# Mutating a minibinder against a bacterial methyltransferase

The surface this binder covers on bacterial sarcosine/dimethylglycine N-methyltransferase runs from the N-terminal helices, across a glycine-rich loop, to a group of helices near the C-terminus. It mixes aromatic and aliphatic patches with charged side chains. The 68-residue minibinder meets it with four strands and one helix.

Target sequence: MTKADAVAKQAQDYYDSGSADGFYYRIWGGEDLHIGIYNTPDEPIYDASVRTVSRICDKIKNWPAGTKVLDLGAGYGGSARYMAKHHGFDVDCLNISLVQNERNRQMNQEQGLADKIRVFDGSFEELPFENKSYDVLWSQDSILHSGNRRKVMEEADRVLKSGGDFVFTDPMQTDNCPEGVLEPVLARIHLDSLGSVGFYRQVAEELGWEFVEFDEQTHQLVNHYSRVLQELEAHYDQLQPECSQEYLDRMKVGLNHWINAGKSGYMAWGILKFHKP

Starting binder: MDDDDNIIILQFEIAGFIDIQLYDSEDDTYYYYDPETREFIEISREEFEKQIKAAILLIRILRGEYGR

Backbone model:
């Protein structure tokens, strides 16, 4: 079988190789929500997502208005807008999706923030910025998607000024995670592994950075994906007449994989802070 | 050169996954990626369109924009 199998294999080989050759790639959409920090398990996802941003900002509250921040993997730019509005930071957004970046620029213009926020297309493995250009680096739930997380850290070091800070969140595995345990989650984000606190600390030590803090919030993975599942279930019957049941059921399976991973004891999530002397 | 550019991949970043659909315009065939089997599954055009609609509506629900 045959032609369908051949097309599927070709697409699979493309994804496995990391090559762009032979296919048109289009990131068509997504939501601009990061993993939330929940005070209660039933609060709105948006409020918890904003609380994560606010908590990361608390880690860099010593930096004044006009601080130059680079947001690595900025998505639709929600965190950059928060930083500009509430802290007066000047934020450069780097993100690989052209669709997300155009939407980000549009939202910044509509909200009168285009003079404080700039948006750049690119990969965080090869930053299009000069050495020692930024006071603070910022990333939320994005570094996991890199094909070379060490290279991301090395590029971060290159563009970060002496005396600067790097704050980020990342869905991670524990240092003692057995092989295969997280496969149900990894399959759905097309990864072979996740980073770990130990990995990031080791690379930071090699770069001469100070490890300042890991503000561990791992239990929030369960809260967050449970809350997303609740929203899907609350709207499930409304969506059925017009939408694919197969798609909705596939999403429910994936959300349960995240919830189970969060309960496994082999995930880690929270805010990492490093300081470059 | 090559007519591999007849294959269109639609990627959605939804609810902590990367969701993928594929259209082959040369054969007029439609697929979604099943992460459980790690295979692309051929589907009808009607099902393909329903899956895209589900993705769009779910994105709006998660943004708090559904029903506005």
């Amino acid at each position: 079988m045959t032609k369908a199998d051949a097309v599927a294999k070709q697409a699979q080989d493309y994804y496995d190789s990391g090559s762009a050759d032979g296919f048109y790639y289009r990131i068509w959409g997504g939501e601009d929500l990061h993993i939330g920090i929940y005070n209660t398990p039933d609060e709105p996802i948006y409020d918890a997502s904003v609380r994560t941003v606010s908590r990361i900002c608390d880690k860099i509250k010593n930096w004044p208005a006009g601080t130059k921040v680079l947001d690595l993997g900025a998505g639709y730019g929600g965190s950059a807008r928060y930083m500009a509005k509430h802290h007066g930071f000047d934020v450069d957004c780097l993100n690989i999706s052209l669709v997300q970046n155009e939407r980000n620029r549009q939202m910044n213009q509509e909200q009168g923030l285009a003079d404080k926020i700039r948006v750049f297309d690119g990969s965080f493995e090869e930053l299009p910025f000069e050495n020692k250009s930024y006071d603070v680096l910022w990333s939320q739930d994005s570094i996991l998607h890199s094909g070379n997380r060490r290279k991301v850290m090395e590029e971060a070091d290159r563009v970060l000024k002496s005396g600067g800070d790097f704050v980020f969140t990342d869905p991670m595995q524990t240092d003692n995670c057995p092989e295969g345990v997280l496969e149900p989650v990894l399959a759905r984000i097309h990864l072979d592994s996740l980073g770990s606190v130990g990995f990031y600390r080791q690379v930071a030590e090699e770069l001469g950075w100070e490890f300042v803090e890991f503000d561990e919030q791992t239990h929030q993975l369960v809260n967050h994906y449970s809350r997303v599942l609740q929203e899907l279930e609350a709207h499930y019957d409304q969506l059925q007449p017009e939408c694919s049941q197969e798609y909705l059921d596939r999403m429910k399976v994936g959300l349960n994989h995240w919830i189970n991973a969060g309960k496994s004891g082999y995930m880690a999530w929270g805010i990492l802070k490093f300081h470059k002397p | 050169m090559d007519d591999d550019d007849n294959i269109i991949i639609l990627q959605f970043e939804i609810a902590g996954f990367i969701d993928i659909q594929l259209y082959d315009s040369e054969d007029d065939t439609y697929y979604y990626y099943d992460p459980e089997t790690r295979e692309f599954i051929e589907i009808s055009r009607e099902e393909f369109e329903k899956q895209i609609k589900a993705a769009i509506l779910l994105i709006r629900i998660l943004r708090g924009e559904y029903g506005r």

All structures and effects here come from a structural model, so they are plausible but untested predictions. Each candidate mutates the working design, the best binder so far, and is compared with it.

## 1. Ile8Val/Phe17Tyr/Ile59Ser

This candidate ranks about level with the starting binder, which remains the working design. Phe17, on strand 2, lies against target Arg188, Met251, Gly254, Leu255 and Trp258, whereas tyrosine keeps only Arg188. Ser59 gives up the helix's contact with target Gly30, and position 8 has no stable partner either way. New contacts, including a salt bridge from binder Asp24 to target Lys3, may offset the losses.

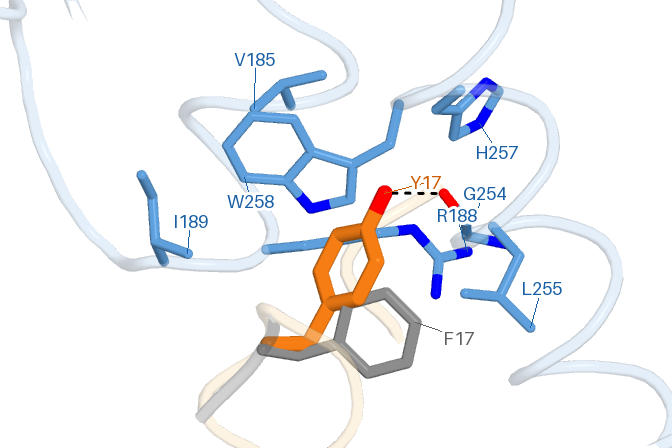
Phe17Tyr near target Arg188, Leu255 and Trp258, with the old side chain gray, the new one orange and target residues blue. These views use one predicted model apiece and draw its polar contacts as dashes; the description keeps to bonds found in a majority of the models.

## 2. Leu22Trp/Ile61Thr

These mutations are predicted to diminish binding sharply. Trp22, on strand 2, reaches target Val7, but the smaller, polar Thr61 on the helix keeps only His235 of its two target partners, losing Leu239. The binder shifts, breaking backbone hydrogen bonds from its Gly16 and Ile18 to target Trp258 and Arg188. Either added bulk or lost hydrophobic contact could be responsible.

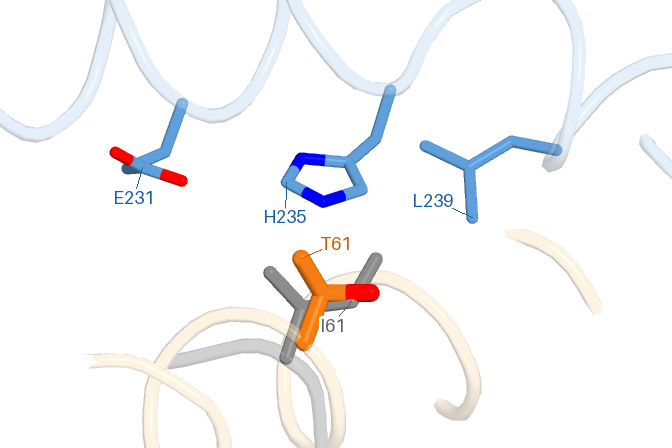
Ile61Thr beside target Glu231, His235 and Leu239.

## 3. Ala15Ser/Ile52Met/Leu58Ala

The candidate is inferior by the score. Ser15, in a loop, adds a hydrogen bond to target His224 and contact with Val228, while position 52 stays off the interface. Ala58 still touches target Met251, but binder Phe17 loses target Leu255 and Trp258. Shortening the helix's Leu58 may loosen this hydrophobic cluster.

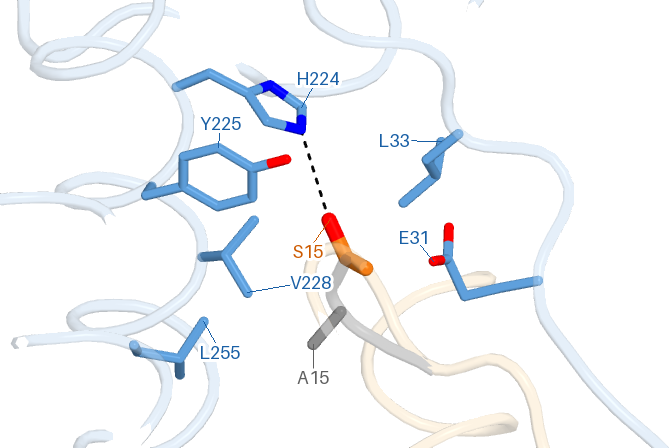
Ala15Ser among target Glu31, His224 and Val228.

## 4. Gln11Val/Glu36Asp

This pair is predicted to boost binding and becomes the working design. Gln11, on strand 1, only grazes the target. Val11 rests against target Tyr25 and forms a backbone hydrogen bond with Arg26, while binder Ile8 and Leu10 gain target Tyr24 and Trp28. Valine favors strand geometry, which may help seat this segment. In its loop, Asp36 keeps the salt bridge to target Arg188 but drops a hydrogen bond to His257.

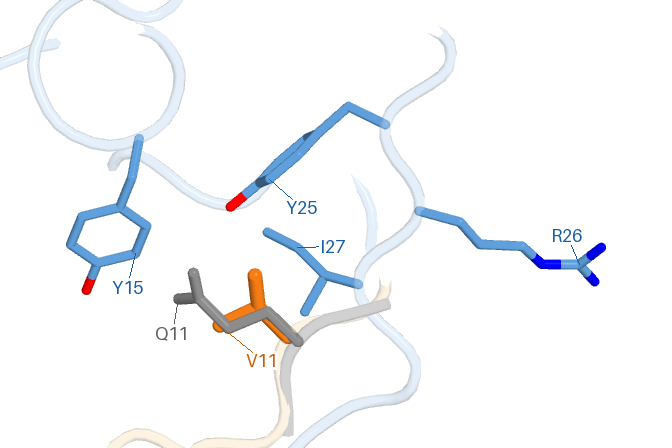
Gln11Val alongside target Tyr25, Arg26 and Ile27.

## 5. Ile9Val/Tyr33Arg

The result ranks far worse. Ile9, on strand 1, contacts target Ala11 and Tyr25 and pairs its backbone with Tyr24 and Arg26, but the shorter valine merely brushes the target. Arg33, on strand 3, retains contact with target His190 and adds a hydrogen bond to it. Binder Ile7 and Ile8 also lose their aromatic partners, suggesting that strand 1 has loosened.

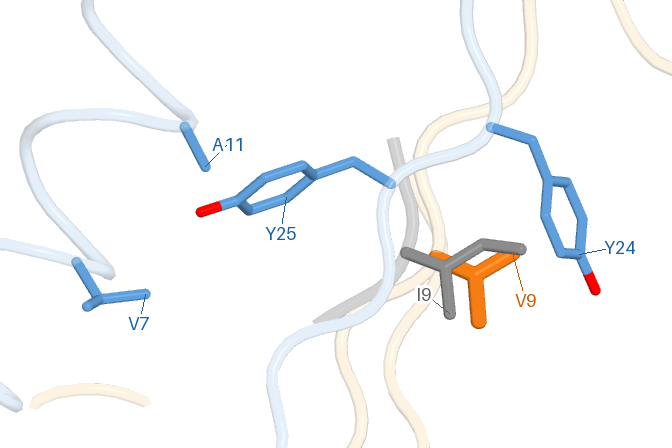
Ile9Val near target Ala11, Tyr24 and Tyr25.

## 6. Ile14Lys/Gln51Glu

By the score, this candidate is greatly inferior. Ile14, on strand 1, leans on target Met251. Lysine instead reaches target His34 and hydrogen-bonds to Gly73 and Ser142, and the binder shifts, losing other strand 1 contacts. On the helix, Glu51 forms a salt bridge with target Arg250 but loses Ser244. The new polar bonds may not repay the cost of burying charge and abandoning hydrophobic contact.

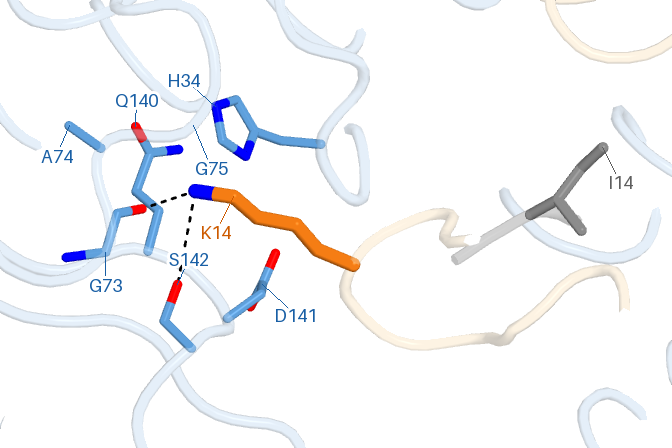
Ile14Lys near target His34, Gly73 and Ser142, with the old binder laid onto the new pose.

## 7. Glu47Ala/Tyr66Phe

Predicted binding diminishes greatly. Alanine cannot make the hydrogen bond from the helix's Glu47 to target Ser244. Near the binder's C-terminus, Phe66 only skims the target, where Tyr66 lay against His235 and Leu239. Both ends of the helix thus lose a hold, which may explain why the binder moves and its Val11 and Glu13 lose backbone bonds.

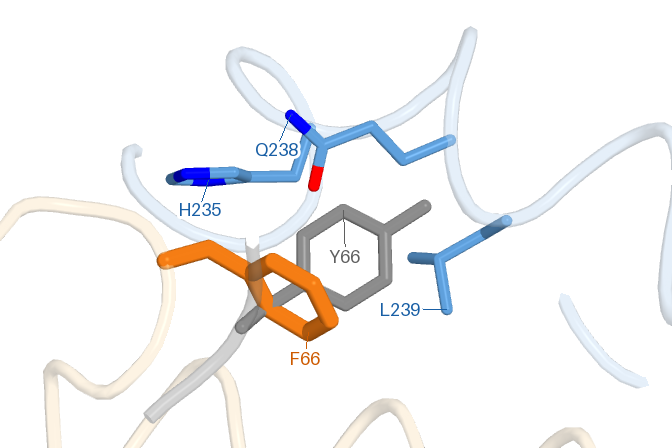
Tyr66Phe beside target His235, Gln238 and Leu239.

## 8. Asp5Tyr/Tyr32Leu

This combination ranks much worse. In the N-terminal loop, Tyr5 trades a backbone bond to target Gly22 for contact with Gly22, Phe23 and Tyr24. On strand 3, Tyr32 hydrogen-bonds to target Glu246 and lies against Arg250. Leucine, shorter and without a hydroxyl, seems poorly suited to this charged pair and hardly reaches it. Backbone bonds to target Gly29 and Glu31 also disappear.

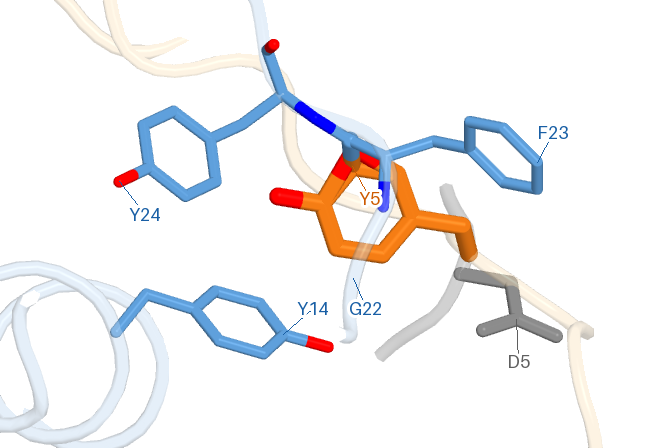
Asp5Tyr near target Gly22, Phe23 and Tyr24, with the old binder laid onto the new pose.

## 9. Ile9Phe/Phe17Ile/Asp19Asn

The candidate is superior by the score, and all three mutations enter the working design. As the binder shifts, Phe9 leaves isoleucine's backbone pairing to sit among target Tyr14, Tyr15 and Phe23, a plausible home for an aromatic ring. Ile17 keeps all of phenylalanine's partners except target Trp258. Asn19, on strand 2, stays against target Tyr247 and replaces the Arg250 salt bridge with a hydrogen bond. Binder Glu13 also gains target Arg26 and His145, so the credit cannot be assigned to one change.

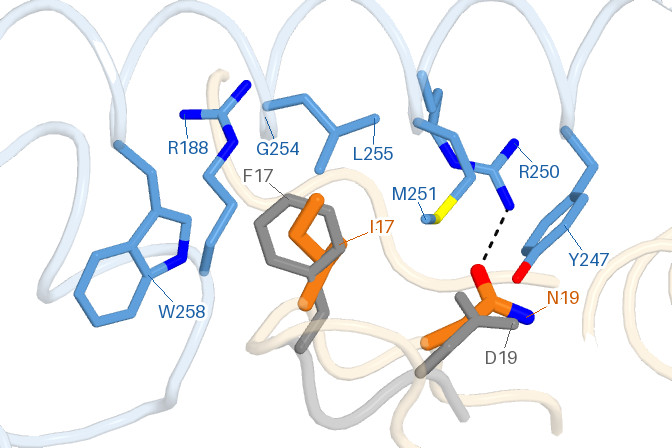
Phe17Ile and Asp19Asn near target Arg188, Tyr247, Arg250 and Met251.

## 10. Phe9Ile/Ala55Pro/Ile59Gln

These changes are predicted to diminish binding. Restoring Ile9 keeps target Phe23 and adds Ala11 but forfeits Tyr14 and Tyr15. Pro55 still touches target Tyr247, though proline lacks the backbone hydrogen a helix needs and may distort it. Position 59 moves from target Ile27 to Gly29. The result fits a preference for Phe9 without proving it.

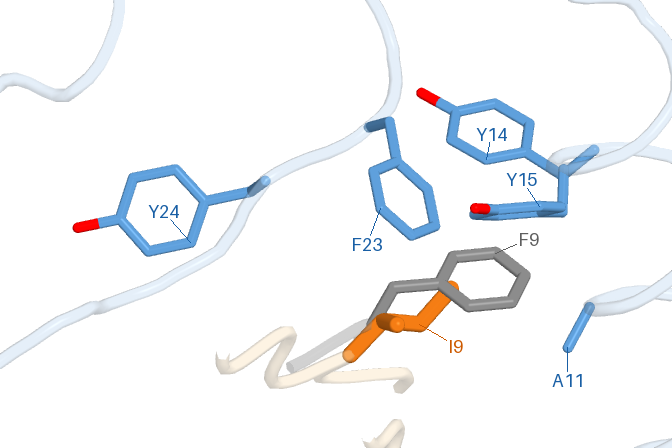
Phe9Ile among target Ala11, Tyr14, Tyr15 and Phe23.

## 11. Ile20Trp/Asp24Glu/Glu65Asp

The candidate ranks far worse, and the model cannot place it reliably, so its contacts are unknown. In the working design, Ile20 on strand 2 sits against target Tyr15 and His190, where tryptophan may be too large. The other mutations conserve charge: Asp24 touches target Val7, and Glu65 has no lasting partner.

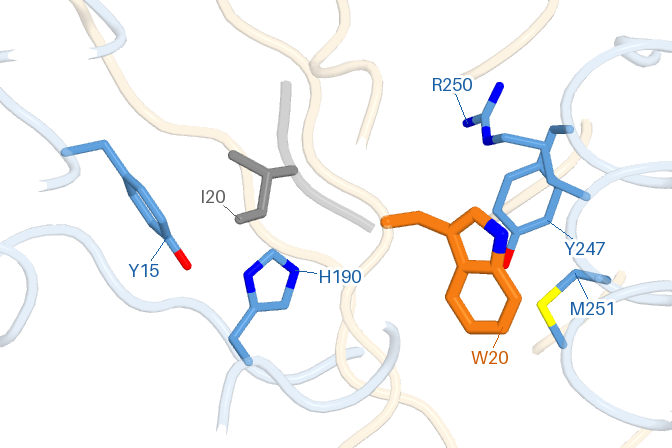
Ile20Trp near target Tyr15 and His190, with the variant laid onto the earlier design's pose.

## 12. Leu10Lys/Asp27Glu

This pair ranks better and is carried forward. Position 10, on strand 1, moves from target Tyr25 to Trp28, whose ring can accommodate lysine's long aliphatic stem. The longer Glu27 keeps its loop's salt bridge to target Lys3 and adds contact with Val7. Binder Val11 also gains target Phe23 and Ile27, which may outweigh the lost salt bridge between binder Glu13 and target Arg26.

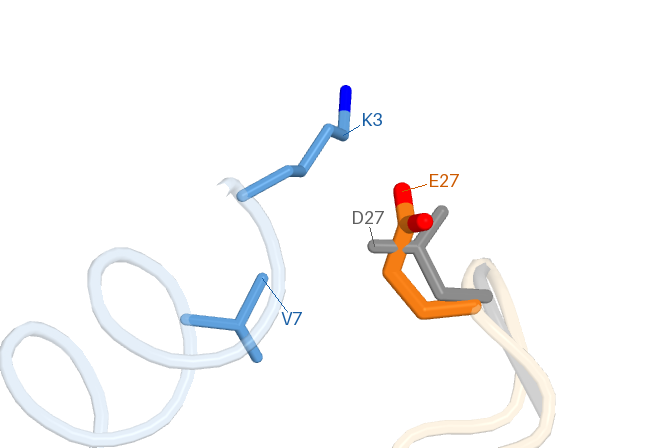
Asp27Glu beside target Lys3 and Val7.

## 13. Ile59Ser/Leu62Met

Predicted binding is essentially unchanged, and the working design stands. Ser59 largely withdraws from target Gly30 and Glu31. Further along the helix, flexible Met62 keeps target Val228 and exchanges Glu231 for Leu33 and Ile45. Ser59 has now appeared in two neutral candidates, suggesting that isoleucine contributes little there.

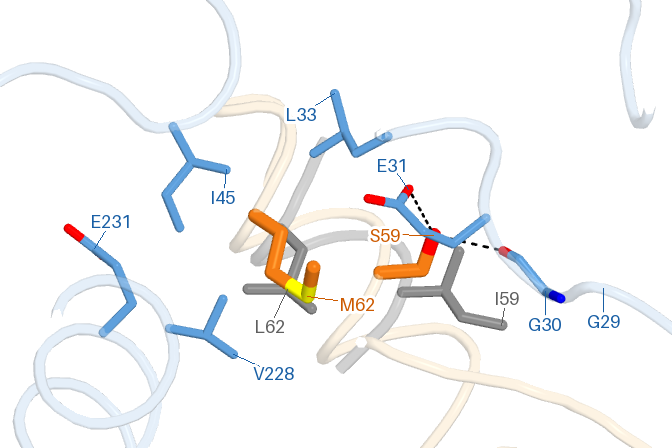
Leu62Met and Ile59Ser near target Gly30, Glu31, Leu33, Ile45 and Val228.

## 14. Ala54Gly/Ala55Leu

The candidate is far inferior by the score, with no dependable placement on the target. Both alanines face target Tyr247 from the helix, and Ala54 also touches Cys243. Glycine may destabilize the helix and leucine may crowd this close fit, but no contacts are available to confirm either idea.

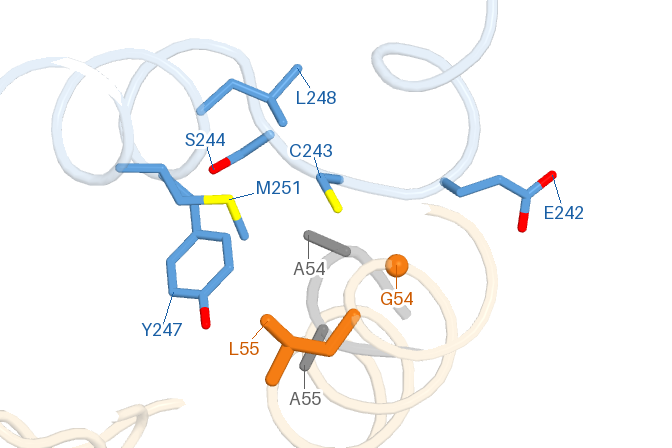
Ala54Gly and Ala55Leu near target Cys243 and Tyr247.

## The resulting design

Candidate 12 is the best overall, ranking far better than the start, with a confidently modelled interface. It carries Ile9Phe/Leu10Lys/Gln11Val/Phe17Ile/Asp19Asn/Asp27Glu/Glu36Asp.

Final binder: MDDDDNIIFKVFEIAGIINIQLYDSEEDTYYYYDPDTREFIEISREEFEKQIKAAILLIRILRGEYGR

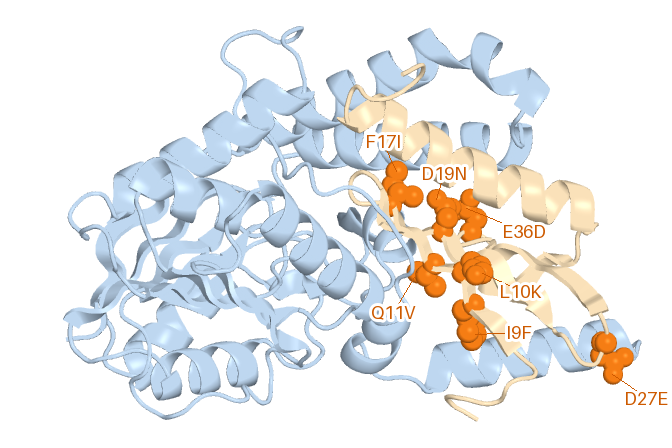
The final complex, with the target pale blue, the binder pale orange and side chains that differ from the start as orange spheres.

## What this target wants

Because mutations were tested in groups, each preference is an inference. The predictions favor a first strand that pairs its backbone with the target's Trp28–Glu31 loop, with aromatic Phe9, β-branched Val11, long-stemmed Lys10 and hydrophobic Ile14. On strand 2, they favor isoleucine at 17 against target Met251 and Leu255, and at 18 and 20 around target His190.

The favored polar contacts join binder Asn19 and Gln51 to target Arg250, Tyr32 to Glu246, and Glu47 to Ser244. Acids at binder positions 27 and 36 meet target Lys3 and Arg188. Along the helix, the predictions favor alanines at 54 and 55 against target Tyr247, then Leu58, Ile61 and the following Tyr66 to cover target Met251, His235 and Leu239. Positions 59 and 62 appear more tolerant.

They argue against tryptophan at 20 or 22, a positive charge at 14 or 33, and glycine or proline in mid-helix. Shrinking the side chains at 9, 32, 47, 58, 61 or 66 also accompanies poorer predictions, even when the same candidate gains contacts elsewhere.